The target is a putative bacterial ribose-5-phosphate isomerase B.

Target sequence: MIYLGADHRGFGLKGAIKEKLKLHNFDVVDIGAHNLEEGDDYPEIAFSVAQRVSKDEKSFGILFCGSGAGMCITANKAPGVRATVGVNPDMVRSARSDDNINILCIAADFCSESEAWAMIELFLDTAFDDKPQHARRLDQITHYENSSSH

Starting nanobody, numbered sequentially along the chain: QVQLVESGGGLVQPGGSLRLSCAASGFALKDYINAWFRQAPGKEREGVSWLRRNGILATYVDSVKDRFTISRHNANNTVYLQMNMLKPEDTAIYYCAAGETFSDGLLPSKYAYWGQGTQVTVSS

Predicted starting complex, target first:
Amino acid sequence: MIYLGADHRGFGLKGAIKEKLKLHNFDVVDIGAHNLEEGDDYPEIAFSVAQRVSKDEKSFGILFCGSGAGMCITANKAPGVRATVGVNPDMVRSARSDDNINILCIAADFCSESEAWAMIELFLDTAFDDKPQHARRLDQITHYENSSSH
Amino acid sequence: QVQLVESGGGLVQPGGSLRLSCAASGFALKDYINAWFRQAPGKEREGVSWLRRNGILATYVDSVKDRFTISRHNANNTVYLQMNMLKPEDTAIYYCAAGETFSDGLLPSKYAYWGQGTQVTVSS
């Protein structure tokens, strides 16, 4: 399952990517926003996507906003979520293979639809490499999350 | 060299379950899309399910959706097909395949590597 979320700045790009995902036979749930609303607040949408991804080990999330930073910060508050802002396709491949990211944040103000799609293709087509050093670092992050949760 | 070997087929009653395994040697399954195909007597080979390289996102043909689950275990270099609520129409030879396509994972022509097949028979 792929969960999508966007604020008003990412709304159009989310819509275009949603149609491409459907053409490639992905199962997609659009969490919102469902209407273009100037000044809408991204954290509620980002939390909703992050909570779903956190509870469904067979899922990914893709979030769209202006810079990507706010949604990325918000999504990473959910335990087990590993979100990053995509820079380019090679960076996204590395984040999947090395860091097992499960949420990709797209900076709609700074990339075209074709650039976003190139990143999303690698996000959805790259496996975590399961190298011991990568798994160990992810375990350290998980332990920190659990020990800091009070 | 490069090889895919299926196992776990057999005879089962309607409503029963089987788990097929496909072990790869000579290459890493995680670098490919992985699929199960089946061929019933007198029919063409058809796609059953395929798993994207990420090992998480899967697609199923409608007739097996919610009954079959494809998965991959990278440590064992093995892809599985868990088959539940088996029906007589699921009777076929099941083939494991590996390929490089992004979007057309249910087409046999998109796969370069094939196993020899394992028989699944569902009869009362």

All structures and binding effects described here are computed predictions, not measurements.

What does I56->D + F102->R do, given that the binder's I56 rests on target K58 and F60, and its F102 on target H24, F26, W117, E121 and D125?

Predicted binding is far weaker than for the starting design, and the candidate cannot be placed reliably on the target. Both mutations put a charge where a hydrophobic side chain meets aromatic rings, which is probably costly, though their effects cannot be separated.

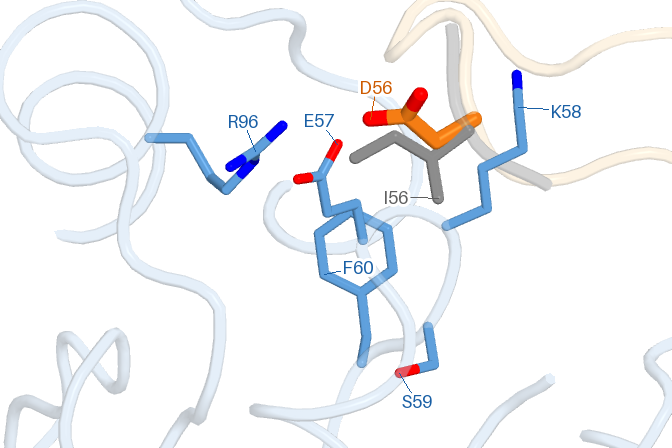
I56->D near target K58, F60 and R96, with the old side chain gray, the new one orange and target residues blue. The close-ups each come from a single predicted structure, whose polar contacts are dashed; the text follows the consensus of the predictions, so the two can differ.

How does I56->W + T59->W fare, enlarging both the isoleucine on target K58 and F60 and a threonine that grazes target N25?

It comes out far behind in the prediction, with no dependable binding arrangement. Tryptophan is hydrophobic but bulky, so one or both rings may crowd the interface.

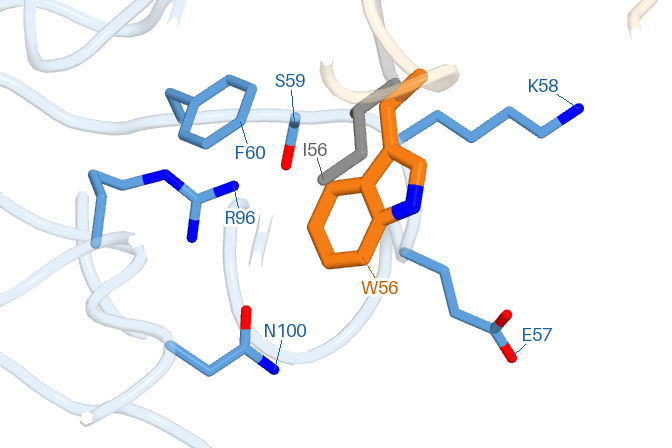
I56->W beside target K58, F60, R96 and N100.

The binder's L57 lies against target M1, I2, F26 and F60. What follows from L57->N?

The candidate is a much poorer predicted binder, and its position on the target is uncertain. Asparagine is close to leucine in size but polar. In this sequence background, it probably gives up hydrophobic contact without enough in return.

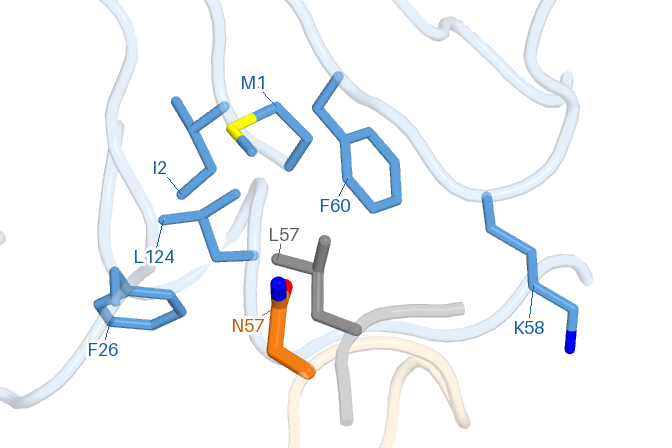
L57->N among target M1, I2, F26, F60 and L124.

What about I56->W + F102->Q, changing the binder's contact with target K58 and F60 along with its ring against target H24, F26 and W117?

The predicted effect is strongly negative, and no clear complex emerges. Glutamine cannot reproduce aromatic packing, but I56->W also appears in an earlier losing pair, so either mutation could be responsible.

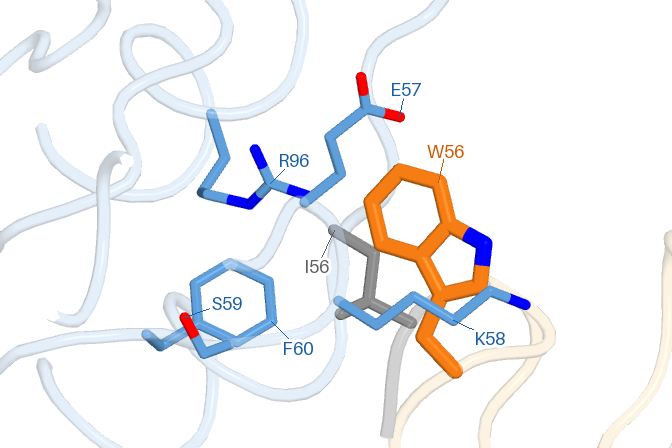
I56->W with target E57, K58, F60 and R96.

The binder's R53 leans on target D125 and forms a salt bridge with it. What does R53->Y do?

The modelled interface deteriorates sharply, leaving no trustworthy contacts to inspect. Tyrosine has no positive charge to pair with aspartate, so this single mutation suggests that the salt bridge matters.

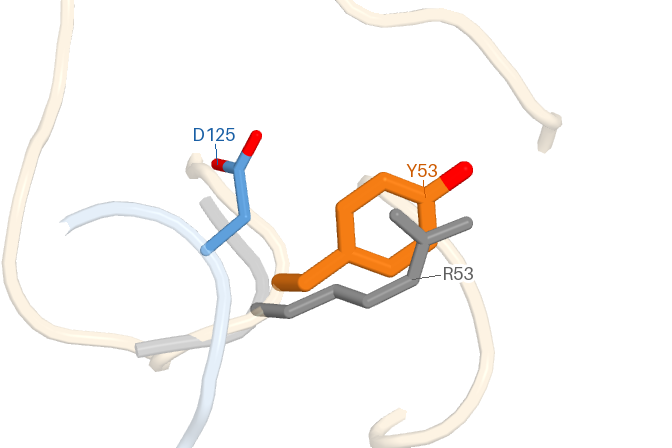
R53->Y next to target D125.

What happens with R52->H + R53->V, where the binder's R52 touches target F26 and hydrogen-bonds to the backbone of target H24, and its R53 pairs with target D125?

Predicted binding is weaker, so the starting design remains the running best. The candidate's placement is unresolved. Losing the salt bridge is again a plausible cause, while the histidine's own effect is unknown.

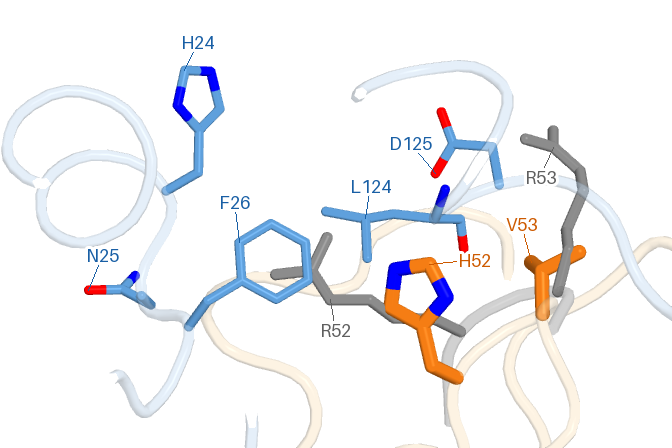
R52->H + R53->V near target H24, F26 and D125.

The binder's G105, in the CDR3 loop, has no consistent contact with the target. Does G105->V make a difference?

The candidate is a better predicted binder and becomes the running best. The valine meets target N25, to which binder T59 now hydrogen-bonds, and binder L57 reaches target L124. Binder N54 trades packing on target F60 and L124 for A127, while binder N74 loses its hydrogen bond to target D130. Valine adds surface and restricts a flexible backbone, and either could help reseat the loops.

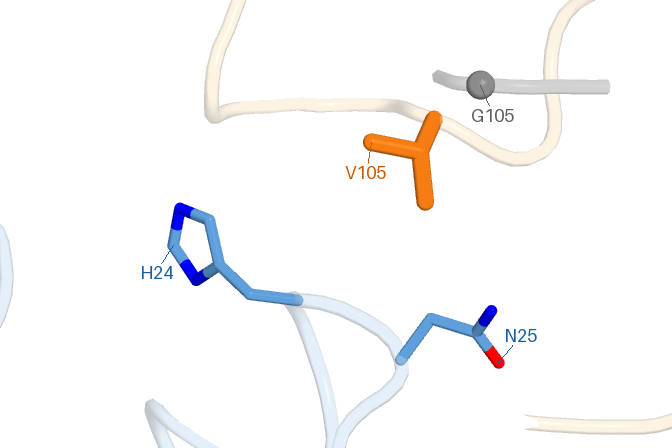
G105->V beside target H24 and N25.

In the new running best, S103 hydrogen-bonds to target H24. How does S103->P compare?

It comes out behind in the prediction. Proline only brushes target H24 and E121, binder T59 loses its hydrogen bond to target N25, and binder F102 parts from target W117. Proline cannot donate a hydrogen bond, and its rigid ring may also displace the neighbouring phenylalanine.

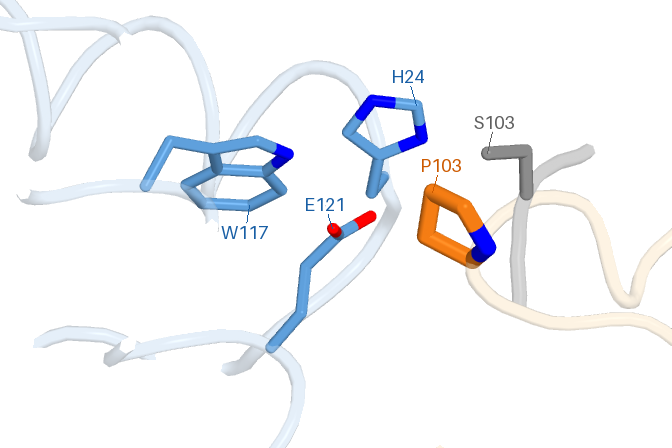
S103->P near target H24, W117 and E121.

What comes of L57->N + L107->I, when the binder's L57 sits on target F26, F60 and L124 and its L107 makes no lasting target contact?

Predicted binding is much weaker, with no reliable fit to the target. The earlier result for L57->N makes it the likelier cause, although this pair cannot clear L107->I.

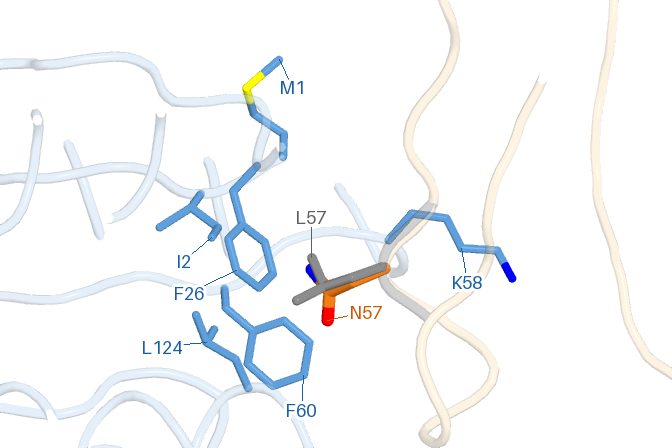
L57->N, laid onto the earlier design's pose, near target F26, F60 and L124.

And what of L57->N alone, replacing the leucine on target F26, F60 and L124 while G105->V is in place?

The predicted effect is again strongly negative, and the binding geometry stays uncertain. The asparagine is therefore enough to cause a large loss in this background, presumably by giving up leucine's hydrophobic packing.

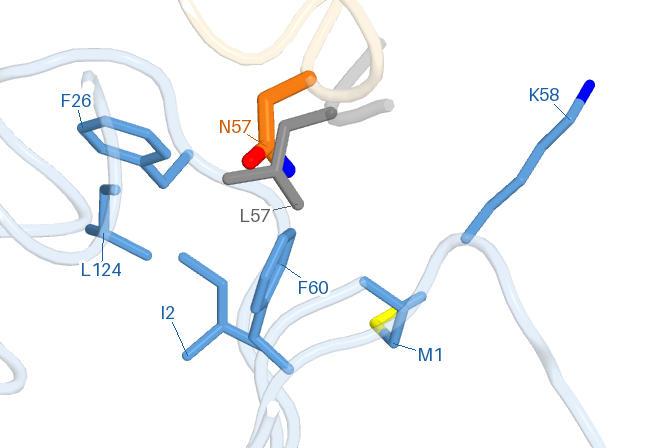
L57->N surrounded by target I2, F26, F60 and L124.

The binder's T59 hydrogen-bonds to target N25 and touches target F26, while its F102 meets target H24, F26, W117, E121 and D125. What does T59->Y + F102->K bring?

The modelled interface deteriorates. The tyrosine lies against target N25 and D27, but the lysine only skims target H24 and E121. Binder N54 also loses contact with target A127, and binder S103 its hydrogen bond to target H24. The contacts suggest that a flexible, charged chain substitutes poorly for the phenylalanine ring, though the tyrosine may share the blame.

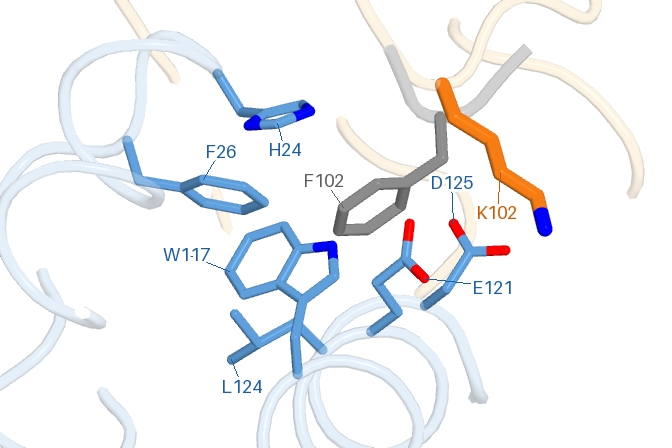
F102->K among target H24, F26, W117, E121 and D125.

What is the effect of R52->M, replacing the arginine that touches target F26 and hydrogen-bonds to the backbone of target H24?

Predicted binding is far stronger, and the mutation joins G105->V in the running best. The methionine and binder I33 both settle against target D125. Binder R53 gains a backbone hydrogen bond to that aspartate, and binder N54 bonds to it backbone to backbone. Binder T59 and S103 lose their hydrogen bonds to the target, and binder F102 leaves target D125. An uncharged side chain at 52 may let the CDR2 loop sit more snugly around D125, outweighing those losses.

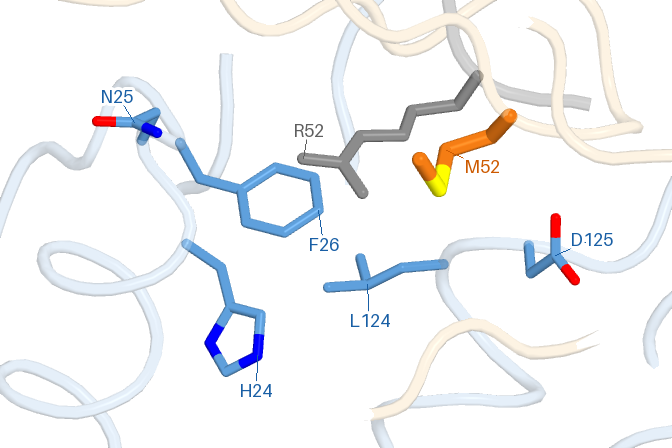
R52->M near target H24, F26, L124 and D125.

With M52 in the binder, L57 still rests on target F26, F60 and L124. How does L57->N fare here?

Predicted binding is essentially unchanged, and the running best keeps its leucine. The asparagine touches target F60 and hydrogen-bonds to the backbone of target L124. Only R52->M distinguishes this candidate from the previous test of L57->N, so the rearranged interface probably offers the amide a bond that offsets the lost packing.

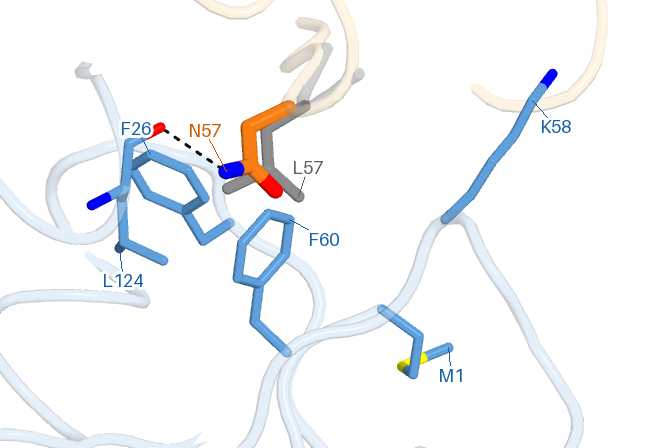
L57->N beside target F26, K58, F60 and L124.

What does M52->Y + S109->E do, given that the methionine contacts target D125 and the serine has no regular target partner?

The candidate comes out ahead in the prediction, and both mutations are carried forward. The tyrosine spans target F26 and D125, and binder F102 regains its contact with D125. The glutamate finds no steady partner. An uncharged ring against target F26 is an attractive explanation, but an indirect effect of the added charge cannot be excluded.

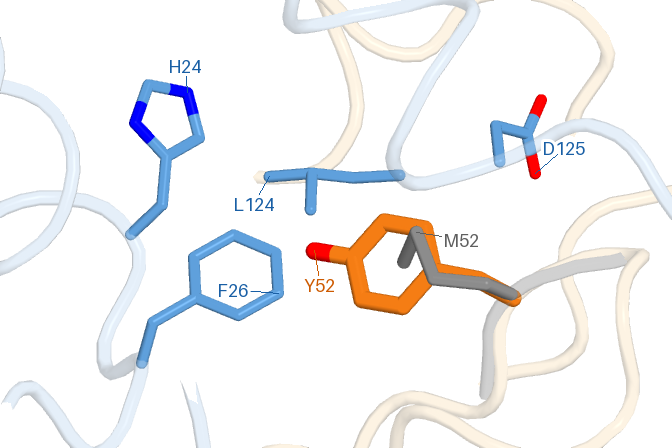
M52->Y with target H24, F26, L124 and D125.

The binder's W50 grazes target N25, while its N54 hydrogen-bonds to the backbones of target L124 and D125 and touches target A127. What results from W50->A + N54->V?

This is a far poorer predicted binder, with no well-defined placement. Valine's side chain cannot form hydrogen bonds, and its branching may disturb the loop. Removing the large tryptophan could also undermine the binder's own packing, so the cause remains open.

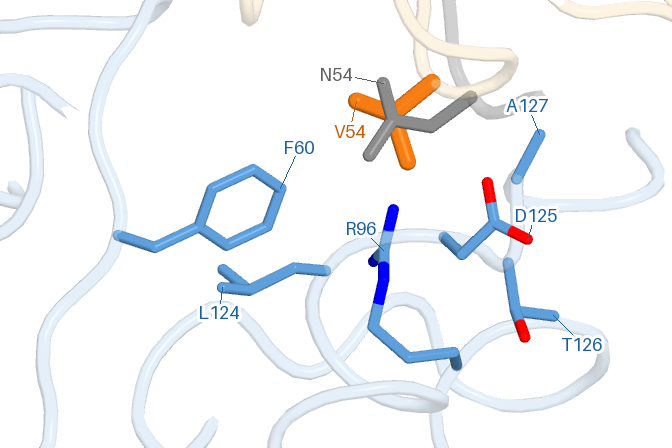
N54->V near target F60, L124, D125 and A127.

How about L57->N + T101->D, changing the leucine on target F26, F60 and L124 together with a threonine that has no stable target contact?

The modelled interface improves, and both mutations enter the running best. The asparagine hydrogen-bonds to the backbone of target L124 while touching both F26 and F60, although binder F102 slips off target D125. The new aspartate makes no steady contact, so the contacts do not explain any part it plays. Combining a hydrogen bond with packing may help at 57, but neither mutation can take sole credit.

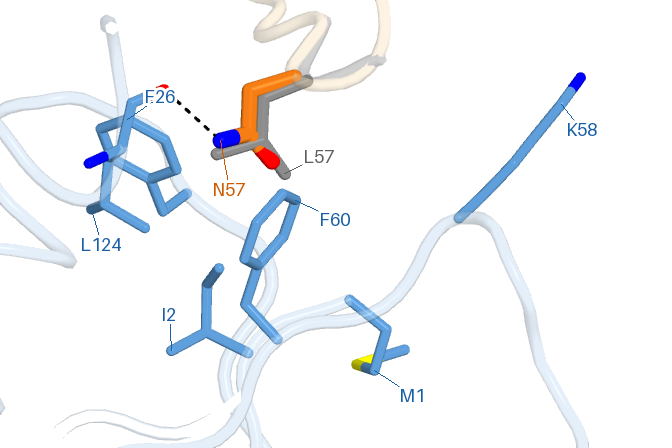
L57->N amid target M1, F26, F60 and L124.

The binder's N57 now touches target F26 and F60 and bonds to the backbone of target L124, while its V105 only brushes target H24. What does N57->L + V105->A do?

The candidate falls far behind in the prediction, and the running best stands. The leucine lies on target F26, F60 and L124 without the hydrogen bond, and the alanine has no consistent target contact. Binder F102 gains contact with target L124 and D125, while binder N54 stops packing against D125. The missing hydrogen bond may matter, or valine may shape CDR3 more than its light contact suggests.

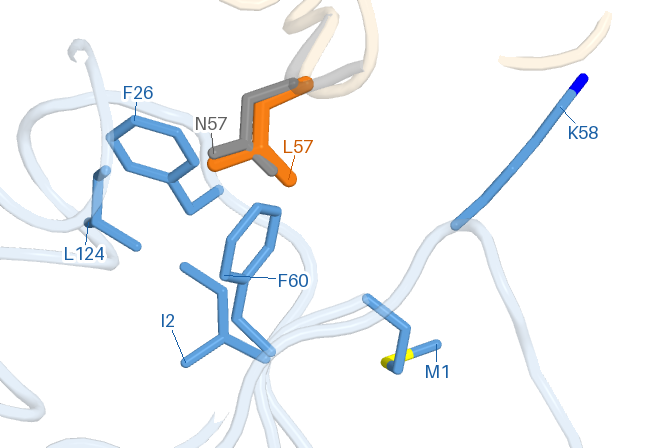
N57->L beside target I2, F26, F60 and L124.

The best design overall carries R52->Y + L57->N + T101->D + G105->V + S109->E. It is a far better predicted binder than the start, and its interface is modelled with confidence.

Final sequence: QVQLVESGGGLVQPGGSLRLSCAASGFALKDYINAWFRQAPGKEREGVSWLYRNGINATYVDSVKDRFTISRHNANNTVYLQMNMLKPEDTAIYYCAAGEDFSDVLLPEKYAYWGQGTQVTVSS

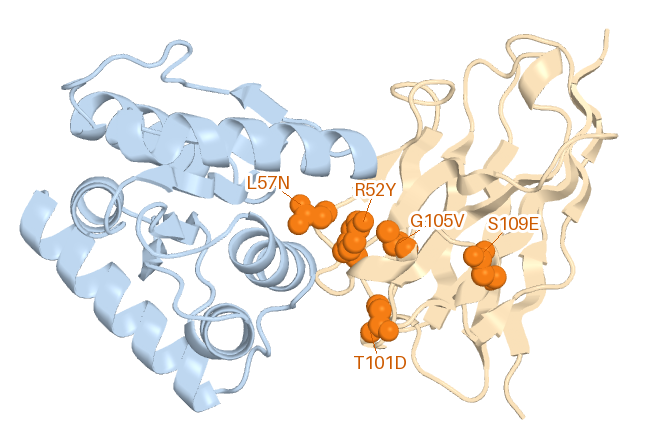
The whole final complex, with the target pale blue, the binder pale orange and the side chains that differ from the start as orange spheres.

What, then, does this target want from a binder?

The predictions favor a CDR2 loop fastened to target L124 and D125. On the binder, that means arginine at 53 for the salt bridge, asparagine at 54 for hydrogen bonds to the target backbone, and methionine or tyrosine in place of arginine at 52, supported by I33. Binder position 57 depends on its surroundings: leucine is preferred while R52 is present, whereas asparagine is tolerated with M52 and belongs to the best combination alongside Y52 and D101.

Around this anchor, the predictions favor hydrophobic packing, with binder F102 against target H24, F26 and W117, binder I56 against target K58 and F60, and valine over glycine at binder position 105. In the final model, binder T59 also covers target N25 and F26, binder L106 meets target H24, and binder K65 forms a salt bridge with target D27. The separate value of binder D101 and E109 is unknown.

The predictions argue against replacing the binder's R53 or putting proline at 103. On the less direct evidence of paired mutations, they also disfavor charged or polar side chains at 102, aspartate or tryptophan at 56, large rings at 59, and removing W50 and N54 together.